Recognition of an Akkermansia MORN repeat protein by a nanobody

A surface that mixes carboxylates, exposed backbone and hydrophobic side chains is difficult to recognize, because a partner must cover its nonpolar parts while replacing the water around its polar ones. The target here, a MORN repeat protein from Akkermansia, presented such a site, built mostly from strands and loops. All structures and binding outcomes described here were computed, and none was measured.

Target sequence: MNENKIIITEDGKKINLSNLEHEFGSYELDGKTYYATGQMECTCRVFPGSYADKYEDGSYMEEWSAPGYDAEGNKVEIFMLFEQMTGEEIEGENLNWSQAPSRVEVR

Starting nanobody: QLQLVESGGGLVQAGGSMRLSCAASGSSYIGGMGWHRQAPGKQRELVAAISNLRTYYDDSVKGRFTISRDNTKNTVYLQMNSLKVEDTAVYYCARLDYETGEPDYWGQGTQVTVSS

The two are predicted to dock like this:
Amino acid sequence: MNENKIIITEDGKKINLSNLEHEFGSYELDGKTYYATGQMECTCRVFPGSYADKYEDGSYMEEWSAPGYDAEGNKVEIFMLFEQMTGEEIEGENLNWSQAPSRVEVR
Amino acid sequence: QLQLVESGGGLVQAGGSMRLSCAASGSSYIGGMGWHRQAPGKQRELVAAISNLRTYYDDSVKGRFTISRDNTKNTVYLQMNSLKVEDTAVYYCARLDYETGEPDYWGQGTQVTVSS
Repeated sequence: MNENKIIITEDGKKINLSNLEHEFGSYELDGKTYYATGQMECTCRVFPGSYADKYEDGSYMEEWSAPGYDAEGNKVEIFMLFEQMTGEEIEGENLNWSQAPSRVEVR
Repeated sequence: QLQLVESGGGLVQAGGSMRLSCAASGSSYIGGMGWHRQAPGKQRELVAAISNLRTYYDDSVKGRFTISRDNTKNTVYLQMNSLKVEDTAVYYCARLDYETGEPDYWGQGTQVTVSS
């Protein structure tokens, strides 16, 4: 079942959100939906992760992002975090892409 | 908005077992979660934590408590075995801020009382 969700972006572009969702997916955070306009790519920013001083085995969080729009046509950057272990890193194709974004920034 | 709801607390005899649950809702990121406890007159302390790849236990509960996660239910569990009177406390679950490693969202707490 296909639904067209056509909006006008803040920069005046006519965008079909259903086409974006089909091609690049959609992401939900805090009750809002965001539509990527490209593939998620590693920003290669890393963070020490949750309770990093307790996990003394080289665990870290690796950041990925994609550009996108919210449902109202505002430009955003969509960020995801993936836990990694030094020396046992998980390849991008094997990461758990079903988790929620860590944050979304309005651009 | 992220909501964390603890359940499963109550009264139990020393040596007994109890399982706590922390249900998360609200579509927020939940990479890391922790269980903390606060006994009367004491500061809140970390008991156990779980991330996607790791678990942590305070020395006082190692071998007796087990933290686990069911991502299909968005729920974190704390299985408490061989309970001692000193385990009596209000138990809180928390989401952990990935940048600081400190809790930024807390549940309401659930009372665990261990009687001798």

Residues are numbered sequentially along each chain, without an antibody numbering scheme. Initially, the binder's CDR1 reached target Asp30 and Leu81, CDR2 hydrogen-bonded to target Glu83, and CDR3 covered target Phe47. Binder His36, Leu46, Ala49 and Leu96 gathered around target Tyr51. Each variant was made from the best design so far, called the baseline.

1. The S51P/Y98T variant was predicted to perform far worse than the starting design and was discarded. Binder Ser51 had hydrogen-bonded to target Glu83, and binder Tyr98 had lain against target Phe47 and Leu81. Proline lacks a hydroxyl and threonine a ring, so either loss could have mattered, but no reliable pose emerged to distinguish them.

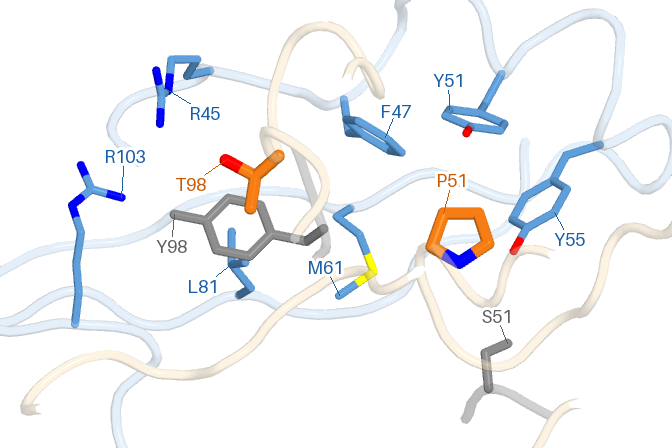
S51P/Y98T near target Phe47, Tyr51 and Leu81, with old side chains gray, new ones orange and target residues blue. Throughout, dashed lines are the polar contacts of just the one model drawn; only those that persist from model to model count as bonds in the text.

2. In the predictions, Y29F/N52Q appeared to boost binding, and it became the baseline. Binder Gln52 kept asparagine's backbone hydrogen bond to target Glu83, adding bonds to target Gln99 and the backbone of Leu81 and Glu83, plus packing against Phe82. Binder Phe29 lost the tyrosine's contacts, while neighboring Ile30 settled onto target Leu81 and Ser102. Glutamine's longer reach plausibly helped, although it was not tested alone.

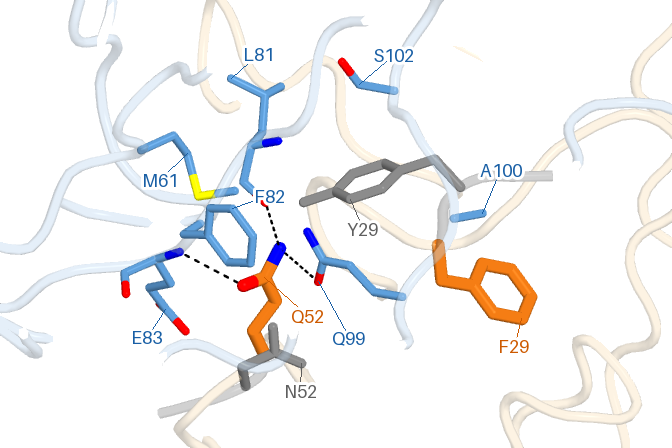
Y29F/N52Q with target Leu81, Phe82, Glu83 and Gln99.

3. Following G26Y/Q52T, the modelled complex showed impaired binding, and the baseline stood. Binder Tyr26 rested on target Asp30, which glycine had only grazed. Binder Thr52 retained just the backbone bond to target Glu83, suggesting that a short, branched side chain could not replace glutamine's network.

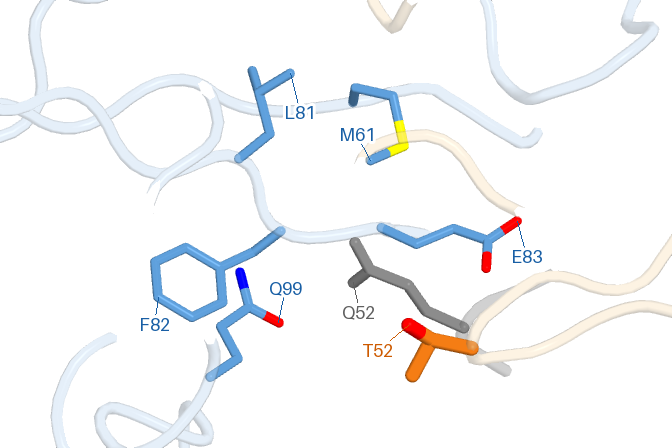
Q52T with target Leu81, Glu83 and Gln99.

4. For L53Y/R54Y/Y56E, predicted binding was far weaker than that of the baseline, which was retained. Binder Leu53 had contacted target Glu83 and Ile90, Arg54 had paired with target Asp57 and Glu83, and Tyr56 had covered target Lys54 and Tyr55. The variant could not be placed with confidence. Added bulk and a more negative loop may have suited this acidic patch poorly.

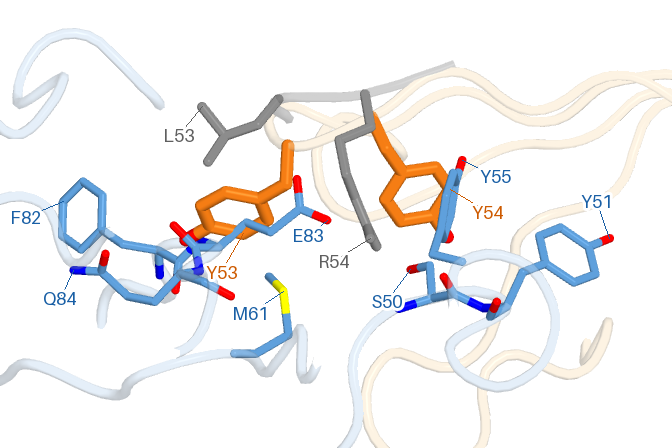
L53Y/R54Y laid onto the baseline pose, near target Tyr55, Phe82 and Glu83.

5. The G31L/A49M/L96I variant was computed to perform worse than the baseline and was dropped. Binder Leu31 met target Met61 but lost glycine's backbone bond to Ser50. Binder Met49 extended from target Tyr51 to Lys54, while Ile96 kept target Tyr51 and released Ser50. The pose shifted, binder Phe29 displaced Ile30 as a contact, and binder His36 lost its hydrogen bond to target Tyr51. The new packing apparently did not repay these losses.

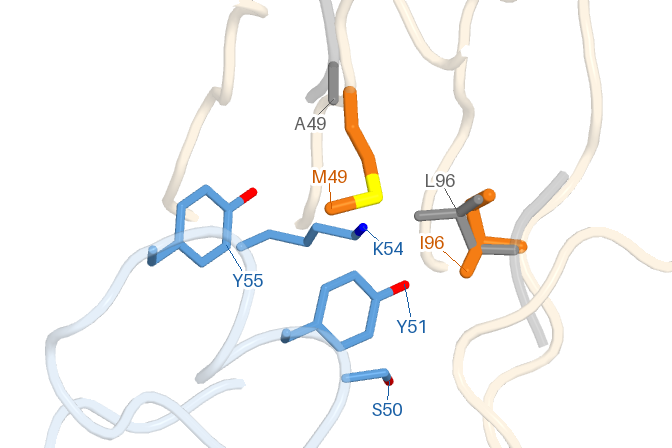
A49M/L96I with target Ser50, Tyr51 and Lys54.

6. By calculation, R54F/Y56E/E99Y appeared to compromise binding, leaving the baseline in place. Binder Phe54 still lay against target Tyr55 and Met85 but forfeited arginine's salt bridges to Asp57 and Glu83. Binder Glu56 gained a salt bridge to target Lys54, and Tyr99 touched target Phe47 as glutamate had. One new ion pair may have been insufficient compensation for two.

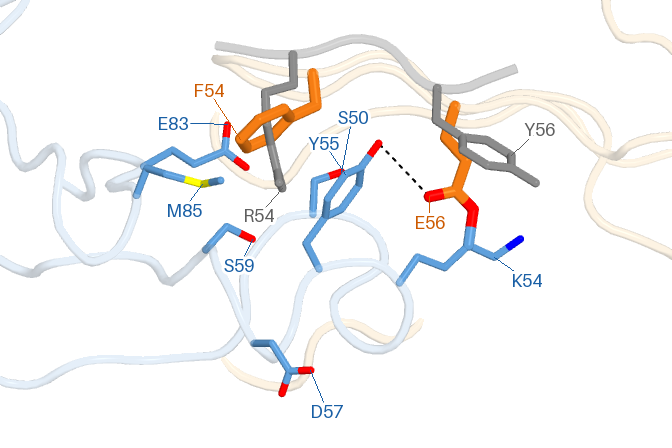
R54F/Y56E with target Lys54, Tyr55, Asp57 and Glu83.

7. Following S51L/L53D, predicted binding was severely impaired, and neither edit was kept. No dependable pose was obtained. Leucine removed the binder hydroxyl that had bonded to target Glu83, while aspartate put a negative charge where binder Leu53 had packed against that same glutamate and target Ile90. Both changes were plausible liabilities.

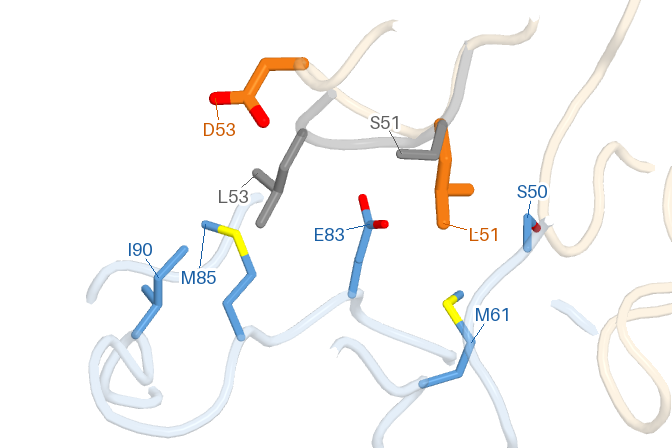
S51L/L53D laid onto the baseline pose, near target Glu83, Met85 and Ile90.

8. The computed binding of I30L/L53M was weaker than that of the baseline, which remained. Binder Leu30 kept isoleucine's contact with target Ser102 but lost Leu81, whereas binder Met53 reproduced leucine's contacts with target Glu83 and Ile90. These modest differences did not clearly explain the result.

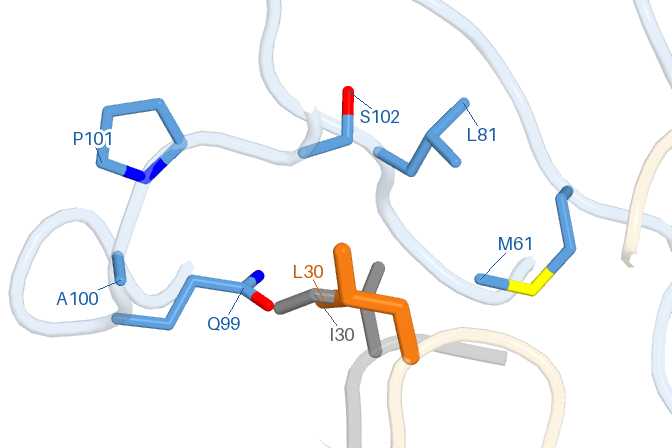
I30L with target Leu81, Pro101 and Ser102.

9. The S28R/L96Y variant was predicted to perform worse than the baseline and was set aside. Binder Arg28 reached target Leu29 and Ala100, where serine had made little contact. Binder Tyr96 held target Tyr51 but lost Ser50. Although binder Tyr98 gained a backbone bond to target Gly49, His36 lost its bond to target Tyr51, perhaps because the larger residue at 96 disturbed that cluster.

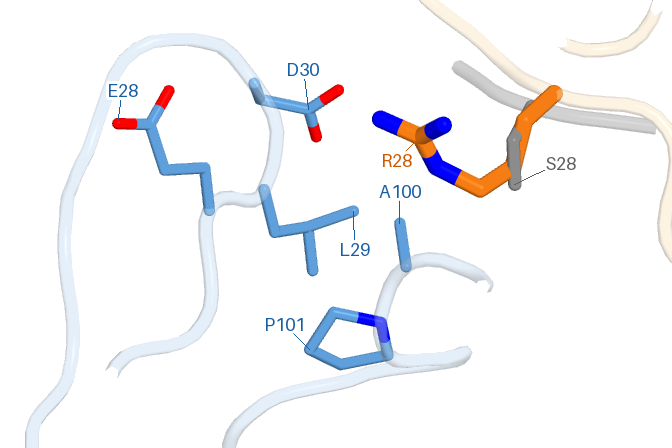
S28R with target Leu29, Asp30 and Ala100.

10. As modelled, R54L/T55W appeared to compromise binding and was not adopted. Binder Leu54 preserved packing against target Tyr55 and Met85 but gave up both salt bridges and a hydrogen bond to Ser59. Binder Trp55, like threonine, hardly reached target Tyr55, and binder Tyr56 lost its packing on that ring. The missing positive charge was a likely contributor.

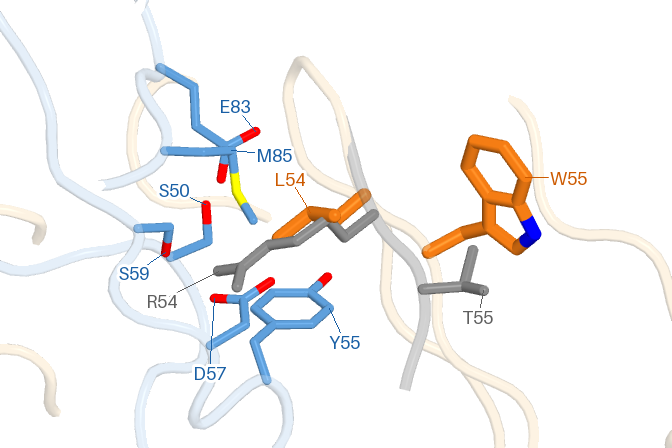
R54L/T55W with target Tyr55, Asp57, Glu83 and Met85.

11. Following S27G/G32L/Y98S, computed binding fell sharply, and the baseline was unchanged. Binder Ser27 and Gly32 had only brushed target Asp30 and Ser50, respectively, whereas Tyr98 had covered target Phe47 and Leu81. Loss of that ring or crowding by leucine might have been responsible, but the pose was too uncertain to tell.

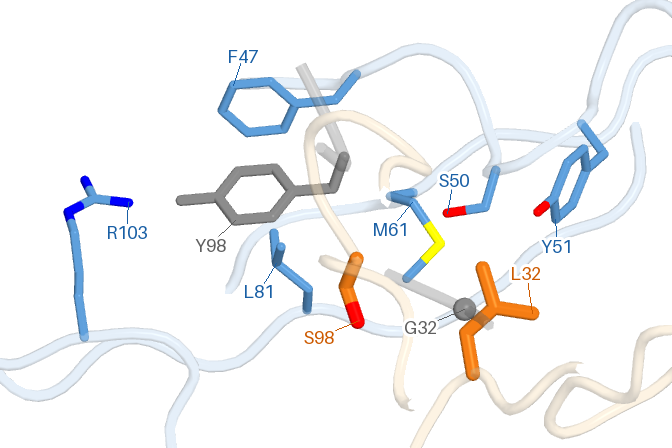
G32L/Y98S with target Phe47, Ser50 and Leu81.

12. For G34M/Q52L/Y98V, expected binding was far weaker than that of the baseline, and the edits were discarded. No credible pose emerged. In the binder, methionine added bulk where glycine had scarcely met target Tyr51, leucine removed the hydrogen-bonding amide at 52, and valine replaced the ring over target Phe47 and Leu81. Any of these could have contributed.

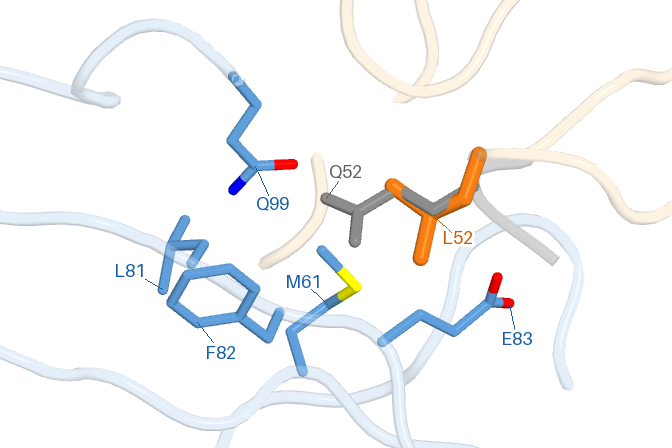
Q52L laid onto the baseline pose, near target Leu81, Glu83 and Gln99.

13. The S28T/R54K variant was predicted to perform better than the baseline and replaced it. Binder Thr28, like serine, only skimmed target Ala100 and Pro101. Binder Lys54 kept the salt bridge to target Asp57 and contact with Met85, but lacked arginine's interactions with target Tyr55, Ser59 and Glu83. The charge was conserved, yet the contacts did not explain the gain.

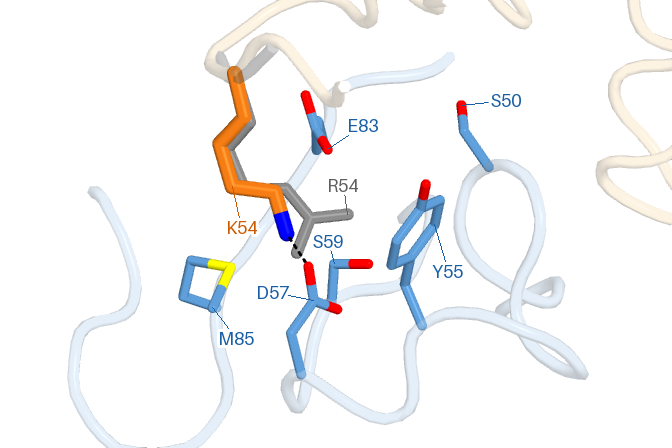
R54K with target Asp57, Glu83 and Met85.

14. In the calculations, G31F/Y56H appeared to weaken binding and was not carried forward. Binder Phe31 exchanged glycine's backbone bond to target Ser50 for packing against Tyr51, Met61 and Glu83. Binder His56 stayed on target Tyr55 but lost the bond that tyrosine had made to Asp57 in this baseline. The pose shifted, and binder His36 disengaged from target Tyr51, possibly offsetting the added packing.

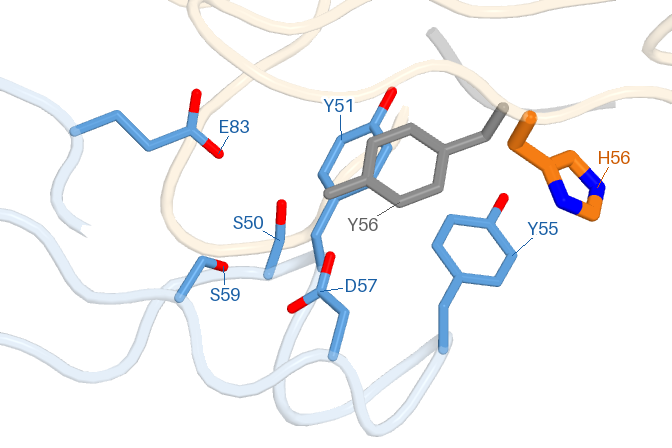
Y56H with target Tyr55 and Asp57.

15. Following Y56L/E99R/P103A, the modelled complex showed greatly impaired binding, so the baseline held. Binder Leu56 touched target Tyr55 but lost the hydrogen bond to Asp57, and binder Ala103 largely surrendered proline's contact with target Tyr51. Binder Arg99 remained against target Phe47 while bringing a positive charge close to target Arg103. Repulsion may have compounded the lost contacts.

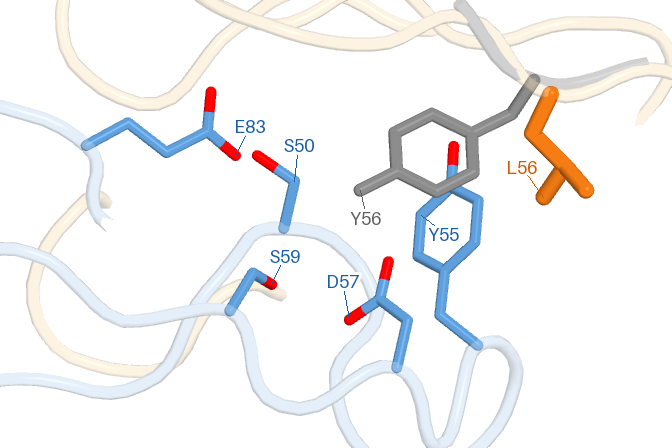
Y56L with target Tyr55, Asp57 and Ser59.

16. The predicted binding of I30F/G31F/L96P was stronger than that of the baseline, and all three edits were adopted. Binder Phe30 gave up isoleucine's contacts with target Leu81 and Ser102, Phe31 lay against target Gly49, Ser50 and Met61, and Pro96 preserved contact with target Ser50 and Tyr51. The pose shifted, and binder Thr28 gained hydrogen bonds to target Asp30. Since G31F also occurred in variant 14, the benefit probably depended on the accompanying edits or the new pose.

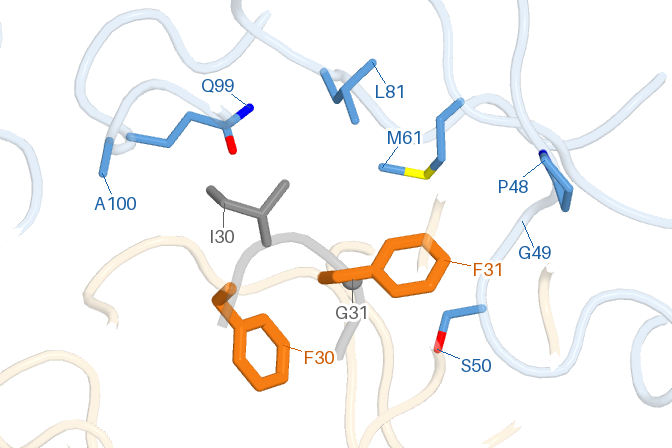
I30F/G31F with target Gly49, Ser50, Met61 and Gln99.

17. The T28S/F31G variant was computed to perform on par with the baseline, which was kept. Binder Ser28 made the same hydrogen bonds to target Asp30 as threonine, while Gly31 only grazed target Ser50 and Met61. Binder His36 and Glu99 gained packing on target Tyr51 and Phe47, respectively, as binder Pro96 and Tyr98 lost it. The ring at 31 thus seemed dispensable in this setting.

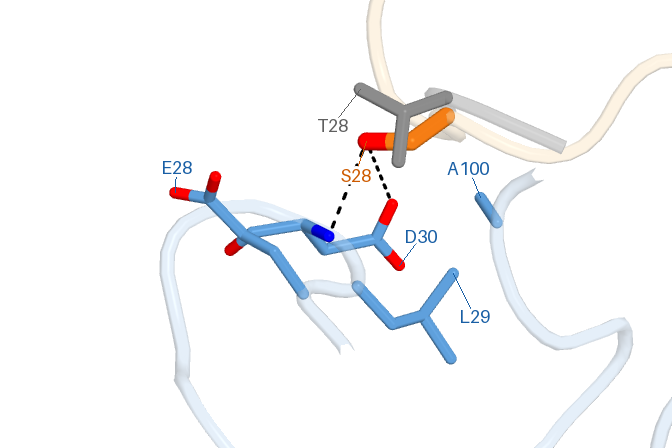
T28S with target Glu28, Leu29 and Asp30.

The best design was variant 16, predicted to bind far better than the start and modelled with a confident interface. It carried S28T/Y29F/I30F/G31F/N52Q/R54K/L96P.

Final nanobody: QLQLVESGGGLVQAGGSMRLSCAASGSTFFFGMGWHRQAPGKQRELVAAISQLKTYYDDSVKGRFTISRDNTKNTVYLQMNSLKVEDTAVYYCARPDYETGEPDYWGQGTQVTVSS

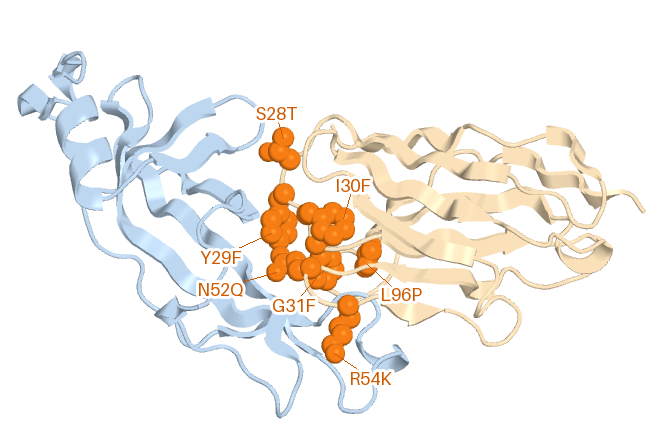
The final complex, with the target pale blue, the binder pale orange and side chains that differ from the start as orange spheres.

The predictions favored a binder whose CDR2 engaged the strand around target Glu83, with a small hydroxyl at 51, glutamine's long amide at 52 and leucine at 53. Near target Tyr55 and Asp57, they favored a cation at binder position 54 and tyrosine at 56, although the lysine showed only packing in the final pose. Binder Tyr98 and Phe29 supplied aromatic cover around target Phe47, Leu81 and Pro101, and either threonine or serine at binder position 28 could bond to target Asp30. Target Tyr51 was best accommodated by a hydrogen bond from binder His36 and nonpolar contacts from binder Leu46, Ala49 and Pro96.

The predictions disfavored variants that removed the binder's ring at 98, hydroxyl at 51, amide at 52 or charge at 54, or that broke the His36 hydrogen bond. They also disfavored those placing an acid beside target Glu83 or a base beside target Arg103. Because every variant combined edits, these preferences remained inferences about individual positions.